The target is an MD-2-related lipid-recognition domain-containing protein from Dictyostelium.

Target sequence: MKKIIFKLLVLFSIIINLSRANFSDCGGNKKFEIDTVSVIPIENNENNIISFTIKGFLKENIYEGNIFTIINSGAITFVKEKKPICSSDQSIYCPIESGEIQYNFNISMSKKTPKGQTLYSTVWFTDQNPDQIGCFNINFTL

Starting minibinder: NNPGEPFTDDDLDVLRSAAAVGPKFLFEFAMQELEQKANAGNYDSAIKGAFVVYEALEKRLEDPELSEEEKEQTKSDKKETKELIKEIKEAKQ

Co-folded model of the target and the binder:
Amino acid sequence: MKKIIFKLLVLFSIIINLSRANFSDCGGNKKFEIDTVSVIPIENNENNIISFTIKGFLKENIYEGNIFTIINSGAITFVKEKKPICSSDQSIYCPIESGEIQYNFNISMSKKTPKGQTLYSTVWFTDQNPDQIGCFNINFTL
Amino acid sequence: NNPGEPFTDDDLDVLRSAAAVGPKFLFEFAMQELEQKANAGNYDSAIKGAFVVYEALEKRLEDPELSEEEKEQTKSDKKETKELIKEIKEAKQ
Repeated sequence: MKKIIFKLLVLFSIIINLSRANFSDCGGNKKFEIDTVSVIPIENNENNIISFTIKGFLKENIYEGNIFTIINSGAITFVKEKKPICSSDQSIYCPIESGEIQYNFNISMSKKTPKGQTLYSTVWFTDQNPDQIGCFNINFTL
Repeated sequence: NNPGEPFTDDDLDVLRSAAAVGPKFLFEFAMQELEQKANAGNYDSAIKGAFVVYEALEKRLEDPELSEEEKEQTKSDKKETKELIKEIKEAKQ
């Protein structure tokens, strides 16, 4: 009896941990239904490049819009940035058709940003209206 | 993260969008940014940012799809922003 109960508690803990993705939905309109988010820091000589990859489902076409990114630790904001969703720099052109989508973008951070510190990022998307169409939080460490 | 410098146009666009999109924590982020700017002595930039936030909240109230709860929250956020503007103007003097 005790061994069976203990194994069930371990299984629930494992299942709970597996269902706790590293990102959370911020709520609001979900025209861009976000399924997975990955964040990968990439060092180079001058900067830390933070590479975001988002997979999900777009319910409607996007004709234009913006990505807003904030990255902070406590009261210190390290990134506060607006990017167009469609840009020639990334070879991404509007309109973006509805359906399954993978979206990648990069954020540059100063090398002075402390390593080992948990950084809290929030990313939200707006469309041409402009309405929020998606929002997620994800944490990472440099 | 440089409160001693004025908000750039991109900064103001971030604040505007944070206030406009609805999530409470994004509004609180915007308020924190305004307070830090003011605490660093950059009063004119903080006031400008607060007006941008206030205007975004007014425009949000024009959305016919807001629930009553969202509408009341947005009105409360507008009041909080207006009070912050008053406090910054008093600190500037």

The structures and binding effects described here may be plausible, but all are computed and none is measured.

## Variant 1: Three swaps across two helices

What happens when the starting binder takes on V14M, F25Q and K37A?

Prediction: It is expected to be a stronger binder, and becomes the baseline. On helix 1, the longer methionine keeps valine's contacts with target F68, K80 and E81 and also reaches W124. On helix 2, Q25 trades contact with target T122 for a hydrogen bond to N137, while position 37 has no steady partner either way. The binder also shifts, and its D10 gains a salt bridge to target K82. No single swap can claim the credit.

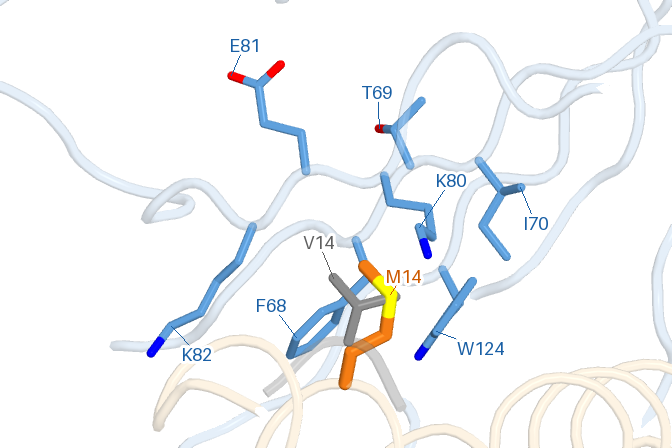
V14M near target F68, K80 and W124, with the old side chain gray, the new one orange and target residues blue. Dashes in these pictures mark polar contacts in a single prediction; the discussion ignores those that don't recur across predictions.

## Variant 2: Two acids go neutral

How does the baseline respond to D13S and E33G?

Prediction: This is expected to be a much weaker binder. Binder D13 and E33 form salt bridges with target K82 and K80, respectively. Serine still hydrogen-bonds to K82, but glycine has no lasting contact. Losing both charge pairs probably hurts, and glycine may also loosen helix 2.

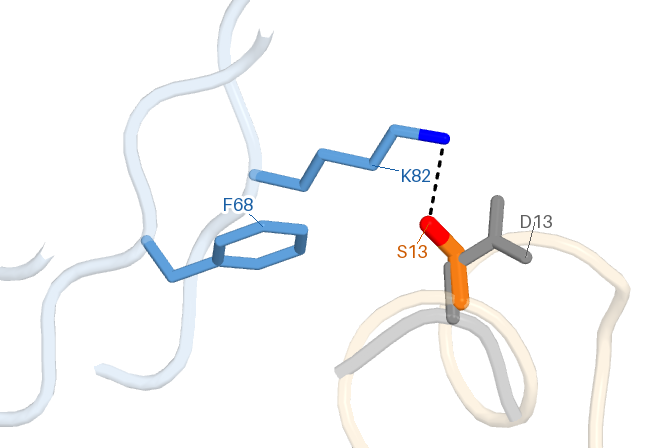
D13S beside target F68 and K82.

## Variant 3: The N-terminus and helix 2

What do N1Q and Q32K do together?

Prediction: The pair is expected to make a stronger binder, and both swaps join the baseline. Q1 rests against target K80, replacing a backbone hydrogen bond. K32 grazes target A75, where Q32 had no steady partner. These small changes don't clearly explain the gain.

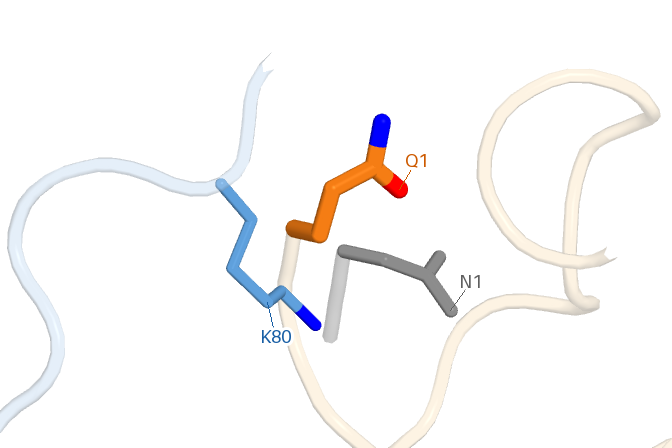
N1Q next to target K80.

## Variant 4: Lysine and valine

Do S17K and L26V help or hurt?

Prediction: A far weaker binder is expected, with no reliable placement on the target. In the baseline, both positions meet target W124, S17 through a hydrogen bond and L26 through nonpolar contact. A charge beside that ring, a shorter side chain against it, or both may be to blame.

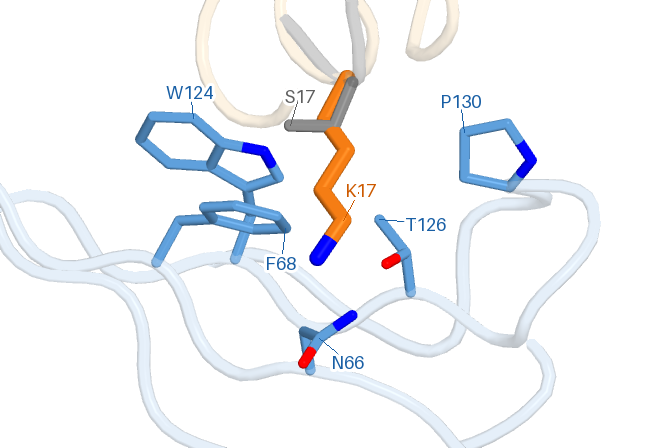
S17K, overlaid on the baseline's pose, near target F68, W124 and P130.

## Variant 5: A more polar face

Where do D13E, V21S and F29E take the design?

Prediction: The result is expected to be a much weaker binder. E13 keeps its charge but loses the salt bridge to target K82, and S21 lacks valine's backbone hydrogen bond to target Q132. E29 retains only target I70, giving up K80 and W124. A carboxylate probably suits this largely nonpolar patch less than a ring does.

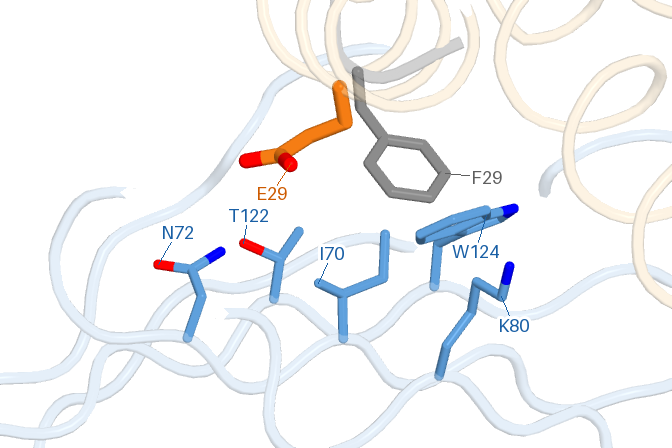
F29E among target I70, K80 and W124.

## Variant 6: Proline and a shorter acid

What comes of pairing D13P with E33D?

Prediction: Expect a far weaker binder, one whose position on the target is uncertain. The swaps alter the binder's salt-bridge partners for target K82 and K80. Proline may distort helix 1, and aspartate may fall short of K80.

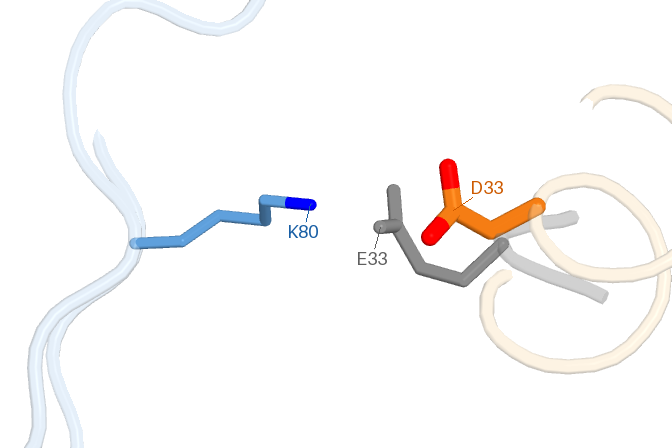
E33D, superimposed on the baseline's pose, beside target K80.

## Variant 7: Tryptophan and a loop serine

How does the binder fare with S17W and P23S?

Prediction: It is expected to be a stronger binder, and both swaps carry forward. W17 keeps serine's contacts with target F68 and P130, spreads onto T126, D131 and Q132, and makes a backbone hydrogen bond with W124. S23 sits against target C26, as proline did. Nearby, binder V21 gains a backbone-to-backbone hydrogen bond with target G28. The broad ring plausibly helps, though a more flexible loop could too.

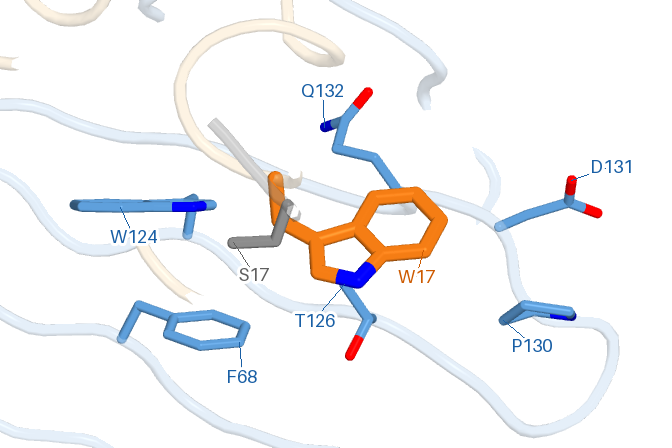
S17W among target F68, W124, T126, P130, D131 and Q132.

## Variant 8: Three original residues

What if M14V, W17S and Q25F restore three starting residues?

Prediction: That is expected to give a much weaker binder. V14 loses target E81 and W124, while S17 no longer reaches target T126 or the P130–Q132 loop. F25 finds target I70, apparently too little to offset the reduced coverage by helix 1.

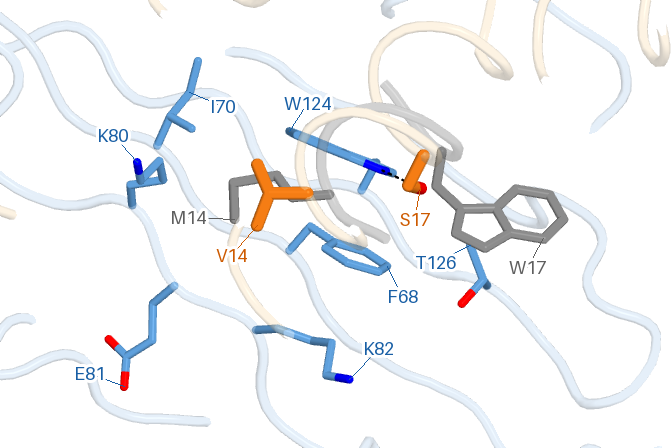
W17S and M14V near target F68, K80, W124 and T126.

## Variant 9: Moving the aromatic ring

What is the effect of M14F with W17S?

Prediction: A far weaker binder is expected. F14 keeps all of methionine's partners and adds target I70, but S17 again gives up the target's P130–Q132 loop. Binder V21 and S23 also let go of target G28 and C26. Losing tryptophan is a likely cause, though phenylalanine may contribute.

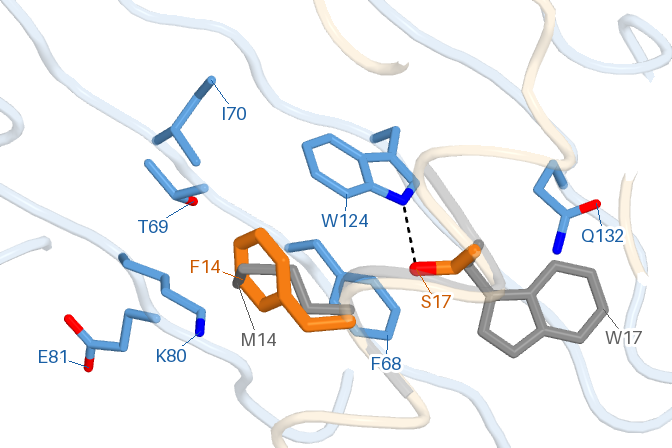
M14F and W17S with target F68, I70, W124 and Q132.

## Variant 10: An extra acid

How do A18E and S23A play out?

Prediction: This variant is expected to be a much weaker binder. E18 adds a salt bridge to target K80 and contact with I70, but A23 drifts off target C26. The backbone hydrogen bonds from binder W17 and V21 to target W124 and G28 also vanish. Glutamate may crowd a spot where alanine fits.

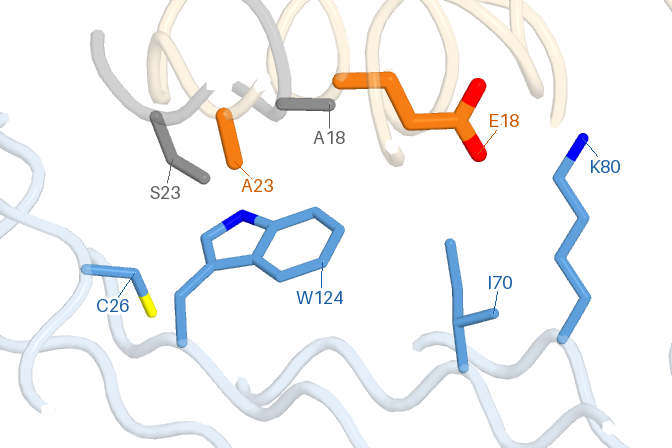
A18E and S23A near target C26, I70, K80 and W124.

## Variant 11: A hydroxyl and an amide

What follows from F29Y and E33N on helix 2?

Prediction: The expectation is a far weaker binder. Tyrosine preserves the contacts with target I70 and K80, but N33 offers K80 only a hydrogen bond in place of a salt bridge. Binder V21 also loses its bond to target G28. The missing charge is a reasonable suspect, though it isn't tested alone.

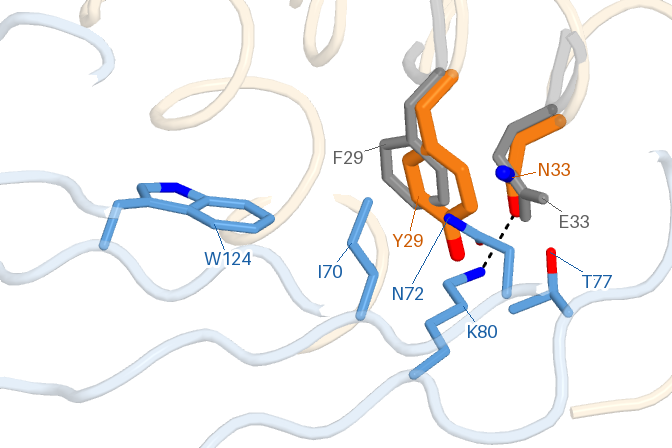
F29Y and E33N beside target I70, T77 and K80.

## Variant 12: Two small changes

Does anything change with Q1N and A18S?

Prediction: Yes, this is expected to be a much weaker binder. N1 still touches target K80 and S18 still touches target W124, so the contacts don't explain the drop.

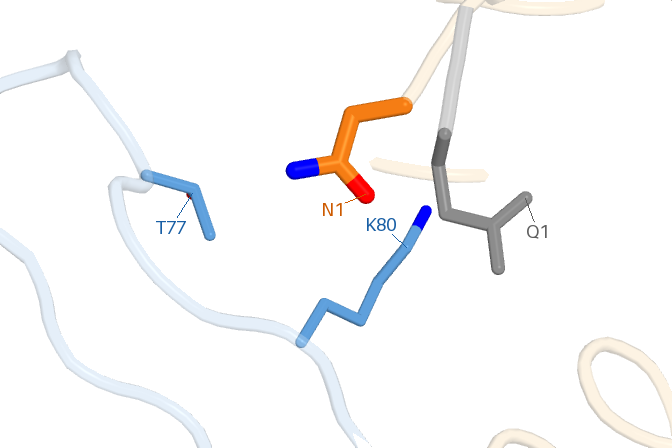
Q1N near target T77 and K80.

## Variant 13: Outside the helices

What about Q1E together with S23M?

Prediction: These are expected to yield a far weaker binder, and no dependable complex emerges. Baseline Q1 and S23 lie against target K80 and C26, respectively. Methionine might overcrowd the loop, but the cause remains unclear.

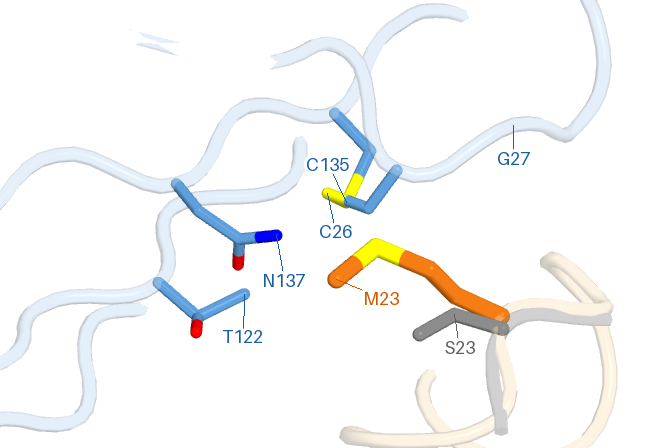
S23M, overlaid on the baseline's pose, near target C26, G27 and C135.

## Variant 14: Asparagine and methionine

How do D10N and F29M compare with the baseline?

Prediction: Expect a much weaker binder, without a well-defined docking position. Asparagine removes the charge that pairs binder D10 with target K82. Methionine replaces the flat ring against target I70 and K80 with a flexible chain. Either could unsettle the interface.

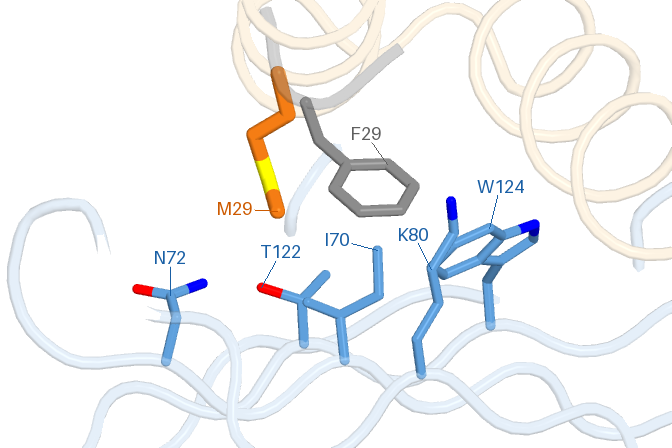
F29M near target I70, K80 and W124.

## Variant 15: One larger, two smaller

What do Q1W, Q25N and F29L add up to?

Prediction: Together they are expected to make a far weaker binder. W1 still meets target K80, and N25 skims target N137 as before. L29 holds target I70 but loses K80, and binder W17 and V21 lose their backbone hydrogen bonds to the target. Being nonpolar may not be enough at position 29.

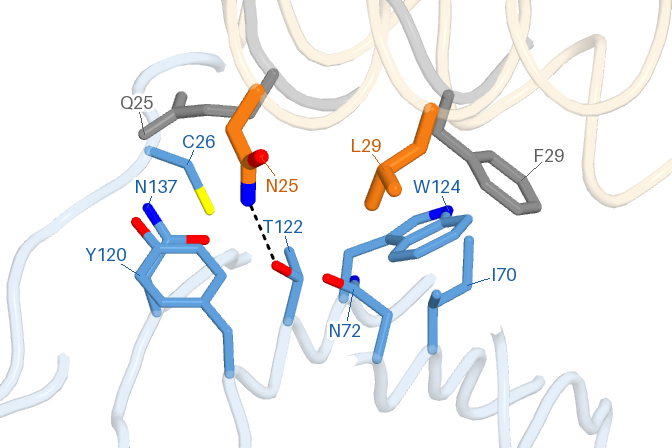
F29L and Q25N with target C26, I70, W124 and N137.

## Variant 16: Serine, tyrosine and glutamine

Where do W17S, F29Y and E33Q leave the binder?

Prediction: It is expected to be a much weaker binder. S17 forfeits target T126 and the P130–Q132 loop. Y29 loses target K80, and Q33 only brushes that lysine, without a salt bridge. Binder D11 pairs with K80 instead, which apparently can't compensate.

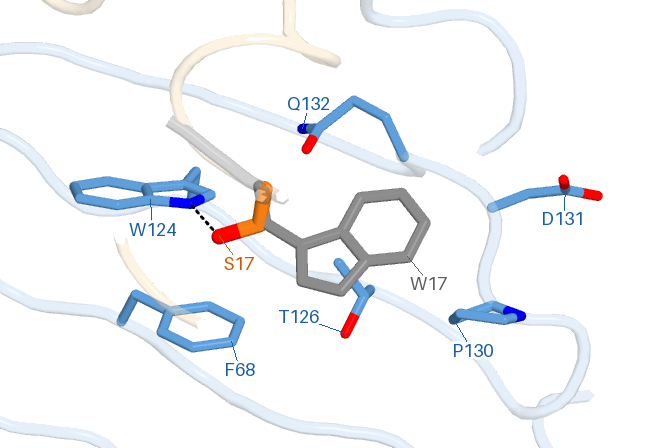
W17S among target F68, W124, P130 and Q132.

## What this target wants

The best design is variant 7, which is expected to be a far stronger binder than the start and has a confidently predicted interface. It carries N1Q, V14M, S17W, P23S, F25Q, Q32K and K37A.

Final sequence: QNPGEPFTDDDLDMLRWAAAVGSKQLFEFAMKELEQAANAGNYDSAIKGAFVVYEALEKRLEDPELSEEEKEQTKSDKKETKELIKEIKEAKQ

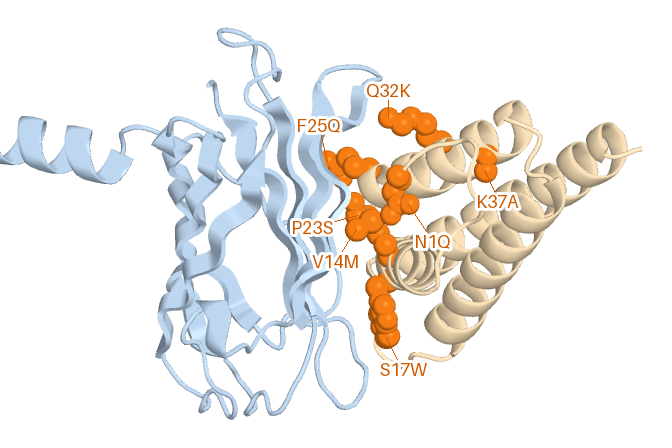
The final complex, with the target pale blue, the binder pale orange and side chains that differ from the start as orange spheres.

Every variant combines swaps, so lessons about single positions are inferences. The predictions favor broad nonpolar coverage around target F68, I70 and W124. The binder supplies it with a long, flexible M14, a small A18, aliphatic V21 and L26, an aromatic F29, and a large W17 that extends onto the target's P130–Q132 loop.

They also favor well-placed acids: binder D10 and D13 facing target K82, and binder E33 facing target K80. At the edges, the favored design sets Q1 against target K80, a small S23 against target C26, and K32 within hydrogen-bonding reach of the target's A75 backbone.

The predictions argue against combinations that neutralize or resize those acids, shrink W17, replace F29, put a charge at binder position 17 or 18, or introduce proline or glycine into the contacting helices.